# Minibinder variants against pyridoxine 5'-phosphate synthase

The target is pyridoxine 5'-phosphate synthase from Bacteroidota.

Target sequence: MTRLSININKVALMRNARGGNIPSVETFAKHLMEFNVDGITVHPRPDARHIRWSDVEMLKQIMKDYHGELNIEGYPTDDFVQFVCDIQPEQCTLVPDAPDQLTSNHGWDVVSHRDYLKQVTLKLHTYGIRVSLFMDADASKYDGLQDIGVDAVEIYTGPYAEYFVNEGEGALVKLSEAVDRLRNLNLSIHAGHDLNLQNLGPLIKAYSDIKEVSIGQAFVADCLYYGLENTHGLYKRAIAMI

Starting binder sequence: MDETGLTKKERAEFQVEIFDKIIKKFGFDEYNQPLLFFEGGKIILNVKINGKYKEYIADDREEMRKIADKIVKEN

Structure prediction before any mutation:
Amino acid sequence: MTRLSININKVALMRNARGGNIPSVETFAKHLMEFNVDGITVHPRPDARHIRWSDVEMLKQIMKDYHGELNIEGYPTDDFVQFVCDIQPEQCTLVPDAPDQLTSNHGWDVVSHRDYLKQVTLKLHTYGIRVSLFMDADASKYDGLQDIGVDAVEIYTGPYAEYFVNEGEGALVKLSEAVDRLRNLNLSIHAGHDLNLQNLGPLIKAYSDIKEVSIGQAFVADCLYYGLENTHGLYKRAIAMI
Amino acid sequence: MDETGLTKKERAEFQVEIFDKIIKKFGFDEYNQPLLFFEGGKIILNVKINGKYKEYIADDREEMRKIADKIVKEN
């Protein structure tokens, strides 16, 4: 069944706004794991704008204690790759975001980065880390993925989410060729960005072989409205929709 | 465990069960979310039915299942 990973960057962002420990990233993560969330995703950056390096160390211990999966995403500078190897998360998601970029809005150009991505993937694999690659929902960009040796692709679902606002389930067509290509490449299919309570259920129903979704800002915002426990239950129900 | 004797995992599984029943019947939008609370030894369902906000209270999961089934059957 599709795994639910919660991106908690926005919890850390709020904590940093006043310099205290409110909301506590640790407490939020423990509550998620007590509700049996499958994983937690973080994107530590050198400037620690939200998640700090020390948060990631603490989260690794929590995920170990609860048998959950930690996913660390980021641009693969040498320092980032070494940090990920030191932490040994269950998964690392490689994103093409320059370190000063505010948000992810496109996938990799695999052809122009093939040798480096392959080198990084091989290194991460020697530390037992699964590798996911952030890609546009555009099958024409998937040449060379098998040469890199990644385990999974995270499809950038921003365009799907944007089109869904006006077209509803008509937005699903945007993903069909990408999903079909990834199936033929025998890569695990993940999805992330701008997924919410409205667009997640239709996505999983149409593409039930998506193995993992990563949900960040929408989940955290929904917690402000519904509380953490109810928000988690609503997202789990959306994924269980078949 | 809470005062109802349920673990957080058991509460989450029950939320999925009840939310599925209610959402399948009445649909979903940002103003029509069912909510389930576990407070004071009670299970509390908040739901909007036909434009009206309703609250239902049960002592345990079996009673809440019966309440949810009745809501779906009668509306």
């Amino acid at each position: 069944m599709t795994r639910l990973s919660i991106n908690i960057n926005k919890v850390a962002l709020m904590r940093n706004a006043r310099g205290g420990n409110i909301p506590s990233v640790e407490t939020f993560a423990k509550h998620l794991m007590e509700f049996n969330v499958d994983g937690i995703t973080v994107h530590p950056r050198p400037d620690a704008r939200h998640i700090r390096w020390s948060d990631v160390e603490m989260l690794k211990q929590i995920m170990k204690d609860y048998h959950g999966e930690l996913n660390i995403e980021g641009y693969p500078t040498d320092d980032f790759v070494q940090f990920v190897c030191d932490i040994q998360p269950e998964q690392c998601t490689l994103v093409p975001d320059a370190p000063d970029q505010l948000t992810s809005n496109h996938g990799w150009d695999v052809v122009s980065h093939r040798d480096y991505l392959k080198q990084v993937t091989l290194k991460l694999h020697t530390y037992g880390i699964r590798v996911s690659l952030f890609m546009d929902a555009d099958a024409s960009k998937y040449d060379g993925l098998q040469d890199i040796g990644v385990d999974a692709v995270e499809i950038y679902t921003g365009p799907y989410a944007e089109y869904f606002v006006n077209e509803g389930e008509g937005a699903l067509v945007k993903l069909s060729e990408a999903v079909d290509r990834l199936r033929n490449l025998n890569l695990s299919i993940h999805a992330g960005h701008d997924l919410n309570l409205q667009n997640l259920g239709p996505l999983i129903k149409a593409y039930s072989d998506i193995k993992e979704v990563s949900i960040g800002q929408a989940f955290v915002a929904d917690c402000l409205y519904y509380g953490l426990e109810n928000t988690h239950g609503l997202y789990k129900r959306a994924i269980a929709m078949i | 465990m809470d005062e109802t004797g349920l673990t957080k995992k058991e509460r989450a599984e029950f939320q999925v069960e009840i939310f599925d029943k209610i959402i399948k019947k009445f649909g979903f939008d940002e103003y029509n979310q069912p909510l389930l609370f576990f407070e004071g030894g009670k299970i509390i369902l908040n739901v909007k039915i036909n434009g009206k906000y309703k609250e239902y209270i049960a002592d345990d999961r079996e009673e809440m299942r019966k309440i949810a089934d009745k809501i779906v059957k009668e509306n």

All structures and effects on binding described here are computational predictions, not measurements.

## 1. Position 11

Changing the binder's R to K at position 11 is predicted to impair binding. R11, in the first helix, forms a salt bridge with target E229, whereas the mutant cannot be placed reliably on the target. Lysine keeps the charge, so arginine's reach or its broad guanidinium group may matter.

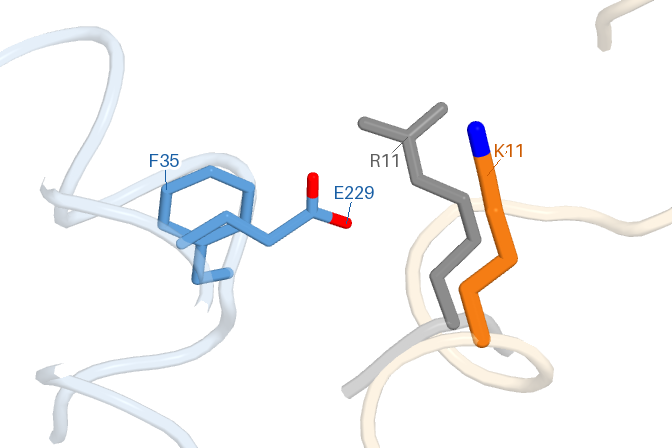
R to K at position 11 beside target F35 and E229, with the old side chain gray, the new one orange and target residues blue. Only one of the repeated predictions is pictured each time, with dashes for its possible hydrogen bonds; only those that persist from model to model count as bonds in the text.

## 2. Positions 16, 33 and 38

Together, V to W at position 16, Q to D at 33 and F to N at 38 are predicted to impair binding severely. In the incumbent, V16 rests against target K236 and R237, Q33 meets Y226 and L234, and F38 grazes E229. The mutant's binding mode is uncertain. Tryptophan may crowd the interface, but no change can be blamed individually.

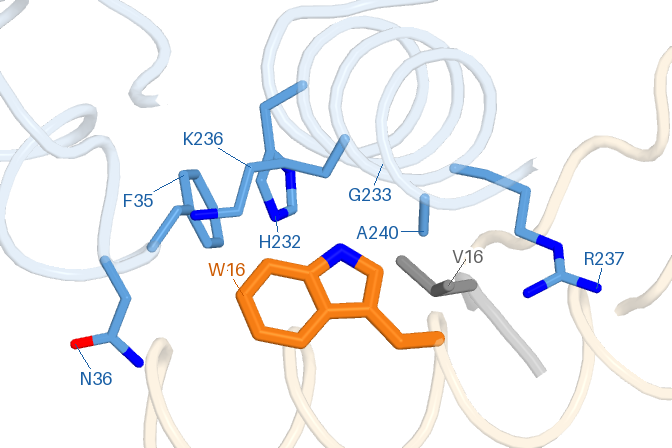
V to W at position 16, with target residues including G233, K236 and R237.

## 3. Position 15

Q to P at position 15 is predicted to impair binding greatly. Q15 lies against target E229 and hydrogen-bonds to N230. Proline cannot form that side-chain bond and probably distorts the first helix; no dependable complex emerges.

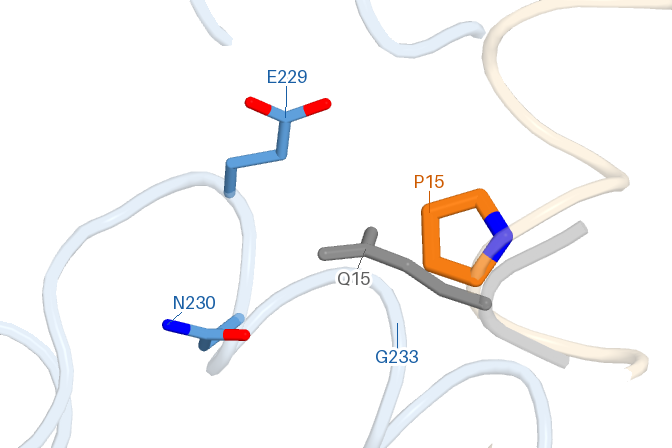
Q to P at position 15, with target E229, N230 and G233.

## 4. Positions 8, 35 and 37

A mutant combining K to W at position 8, L to F at 35 and F to L at 37 is predicted to impair binding sharply. K8 hydrogen-bonds to target H31, pairs with E34 and leans on F35. In the first strand, L35 contacts target Y226 and N230, while F37 only brushes N230. Lost polar contacts or added bulk could be responsible, but the mutant's placement is too uncertain to tell.

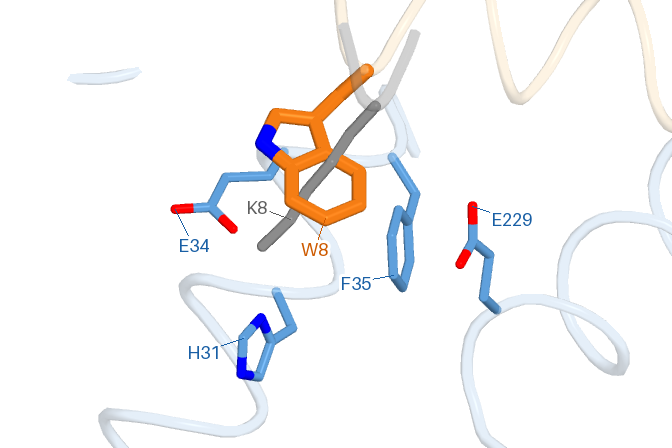
K to W at position 8, with target H31, E34, F35 and E229.

## 5. Positions 19, 23 and 36

F to I at position 19, I to V at 23 and L to R at 36 are jointly predicted to impair binding severely. F19 covers target G233, L234 and R237, I23 also touches R237, and the L36 backbone hydrogen-bonds to N230. The smaller helix residues may leave gaps, although without a trustworthy model of the complex, the new arginine is also suspect.

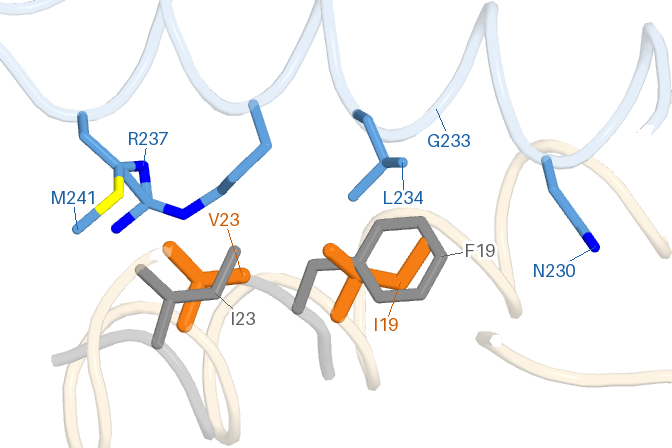
F to I at position 19 and I to V at 23, with target residues including G233, L234 and R237.

## 6. Position 34

P to V at position 34 is predicted to improve binding, and this mutant becomes the incumbent. Both residues only skim target L234, and binder Q33 loses its contact with Y226, so contacts do not explain the gain. Valine may suit the first strand better than proline does.

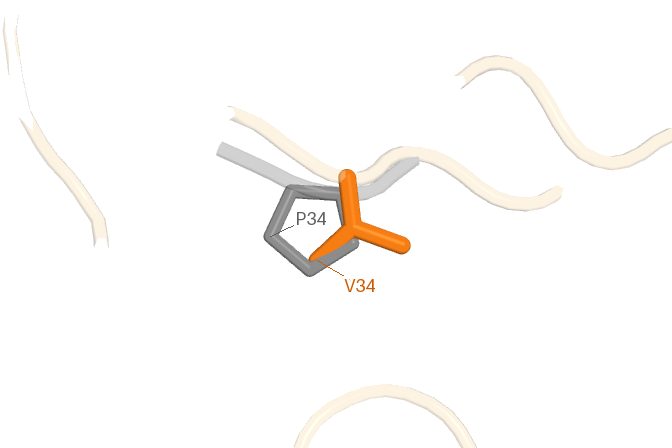
P to V at position 34, with no target residue near enough to draw.

## 7. Positions 9, 12 and 20

Three changes, K to S at position 9, A to S at 12 and D to S at 20, are predicted to impair binding. S9 and S12 gain hydrogen bonds to target N36 and H232, respectively. S20 still touches target R237 but lacks the salt bridge made by D20, a loss that may outweigh the new bonds.

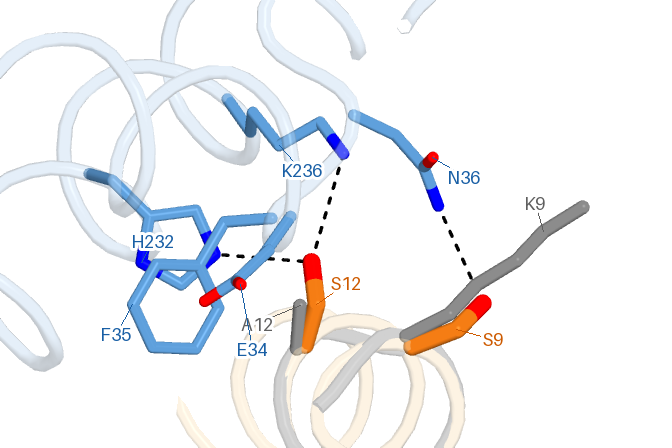
A to S at position 12 and K to S at 9, with target residues including N36 and H232.

## 8. Positions 9, 24 and 64

Combining K to S at position 9, K to E at 24 and M to L at 64 is predicted to improve binding, and all three are carried forward. S9 again hydrogen-bonds to target N36, which K9 scarcely reaches. Position 24 trades contact with target I242 for a salt bridge to R237, and removing a positive charge near that arginine may help. Position 64, in the second helix, has no persistent target contact. The individual contributions are unresolved.

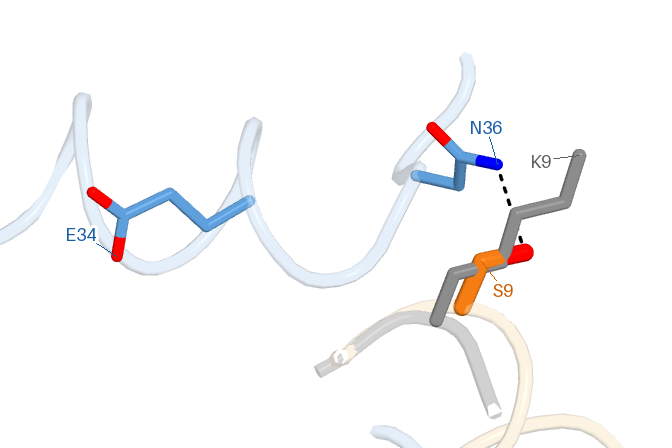
K to S at position 9, with target E34 and N36.

## 9. Position 12

Alone, A to S at position 12 is predicted to leave binding about the same, so the incumbent stays. Alanine grazes target H232; serine grazes F35 and K236 as well, but forms no hydrogen bond this time. Binder Q33 regains contact with Y226. This tolerance points further toward position 20 as the liability in mutant 7.

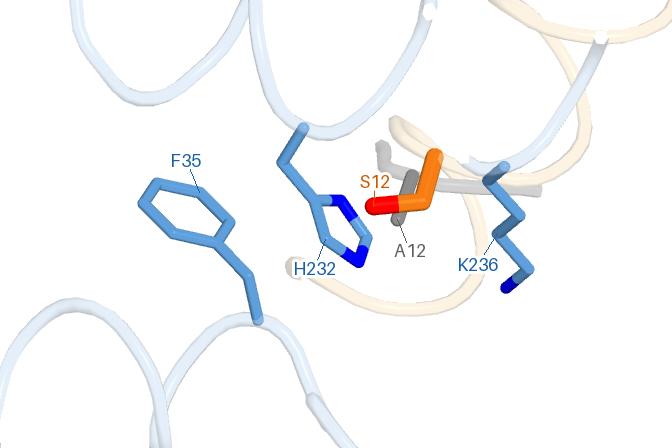
A to S at position 12, with target F35, H232 and K236.

## 10. Position 3

Predicted binding is essentially unchanged by E to K at position 3, which is not retained. Neither side chain engages the target consistently from this loop, which probably explains why charge reversal is tolerated.

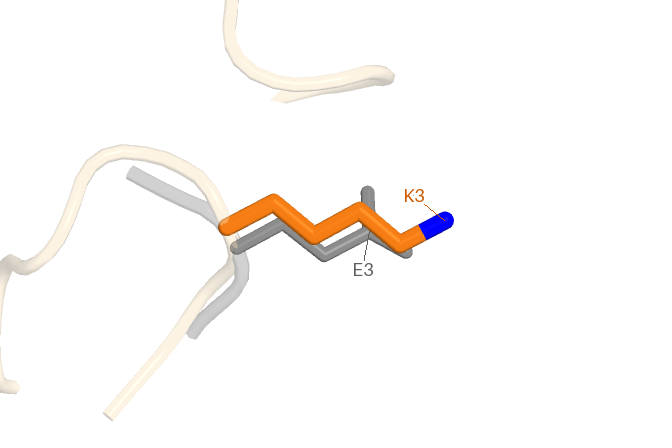
E to K at position 3, with no target residue in drawing range.

## 11. Position 65

R to L at position 65 is predicted to impair binding. Neither residue makes a lasting target contact, so the interface offers no explanation. An effect on the binder's own second helix is possible.

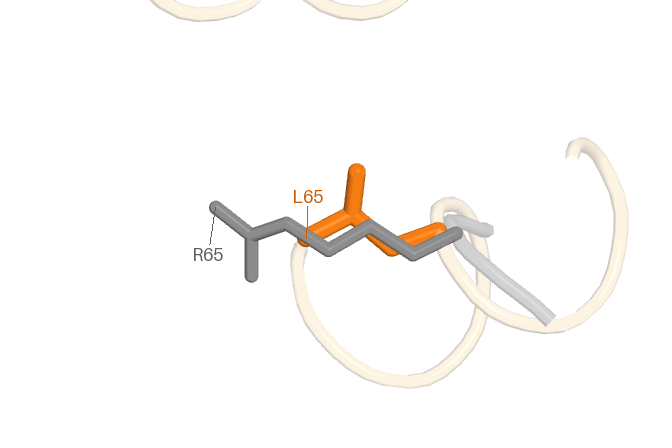
R to L at position 65, with no target residue close enough to show.

## 12. Position 35

The change from L to M at position 35 is predicted to impair binding. Methionine meets the same target residues, Y226 and N230, so the contacts leave the loss unexplained. Branched leucine may fit more snugly than the flexible methionine.

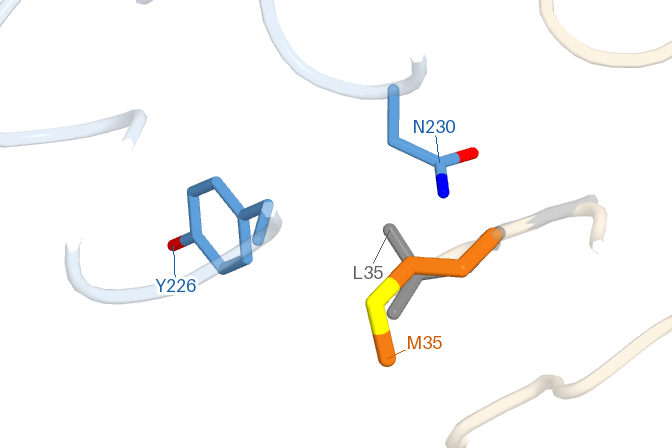
L to M at position 35, with target Y226 and N230.

## 13. Positions 8, 43 and 44

K to Y at position 8, with I to L at both 43 and 44, is predicted to improve binding, giving a new incumbent. Y8 gives up the salt bridge to target E34 but still lies against E34 and F35, where its ring may pack well. Positions 43 and 44, in the second strand, have no stable target contacts but could act through the fold, so tyrosine cannot take sole credit.

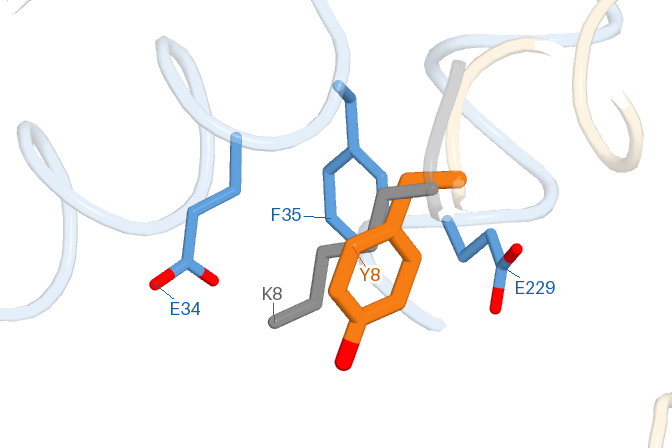
K to Y at position 8, with target E34, F35 and E229.

## 14. Position 24

E to D at position 24 has little predicted effect on binding, and the incumbent is kept. The shorter aspartate loses the salt bridge and hardly reaches target R237. That bridge therefore appears dispensable, at least while a negative charge remains nearby.

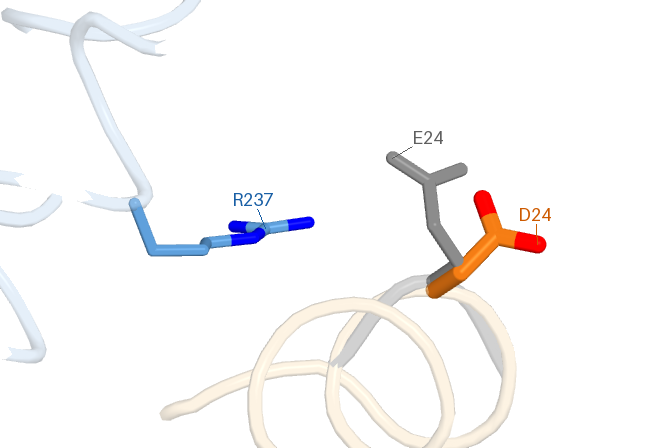
E to D at position 24, with target R237.

## 15. Positions 8, 20 and 37

Y to M at position 8, D to S at 20 and F to L at 37 are together predicted to impair binding greatly. In the incumbent, Y8 contacts target E34 and F35, D20 pairs with R237 and touches I242, and F37 brushes N230. The mutant has no well-defined placement. The changes at 20 and 37 each appear in an earlier unfavorable mutant, but neither is tested alone.

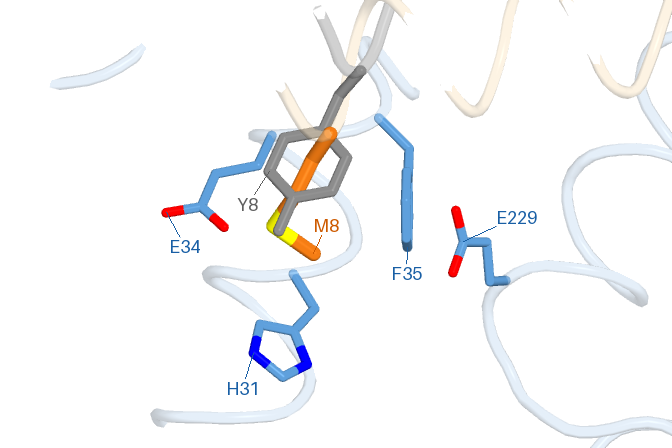
Y to M at position 8, with target H31, E34, F35 and E229.

## 16. Positions 11, 28 and 38

The combination of R to M at position 11, F to Y at 28 and F to L at 38 is predicted to impair binding severely. Methionine cannot replace the salt bridge from R11 to target E229. The loop residue F28 nestles against target L197, Y226 and L234, where an added hydroxyl may fit poorly, and its backbone hydrogen-bonds to Q198. F38 only skims E229. With no reliable complex modelled, the causes cannot be separated.

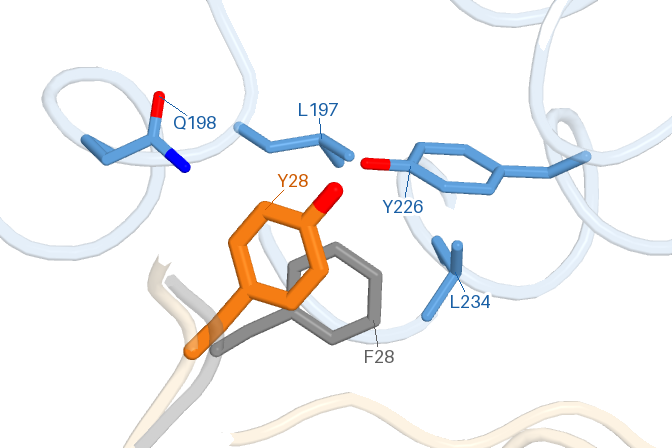
F to Y at position 28, overlaid on the incumbent's pose, with target L197, Q198, Y226 and L234.

## Final design and target preferences

Mutant 13 is the best design overall, with a confidently modelled interface and far better predicted binding than the start. It carries Y8, S9, E24, V34, L43, L44 and L64.

Final binder sequence: MDETGLTYSERAEFQVEIFDKIIEKFGFDEYNQVLLFFEGGKLLLNVKINGKYKEYIADDREELRKIADKIVKEN

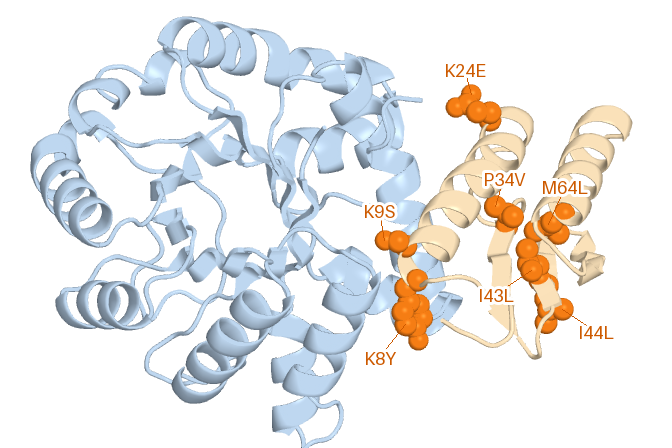
The final complex, with the target pale blue, the binder pale orange and side chains that differ from the start as orange spheres.

The predictions favor a binder whose first helix matches the target's charges, with R11 opposite E229 and D20 opposite R237. Either acidic residue serves at position 24. Binder Q15 and the L36 backbone hydrogen-bond to target N230, and S9 to N36.

The favored packing places binder V16, F19 and I23 along the target helix spanning G233 to R237, Y8 against E34 and F35, F28 against L197, Y226 and L234, and L35 against Y226 and N230. Support for most of these residues comes from modelled contacts and combined changes, so it is less direct than for R11, Q15 and L35.

Single changes favor valine over proline at binder position 34 and show tolerance for K3 and S12. They argue against lysine at 11, proline at 15, methionine at 35 and leucine at 65. Combined changes also suggest avoiding loss of the charge at 20.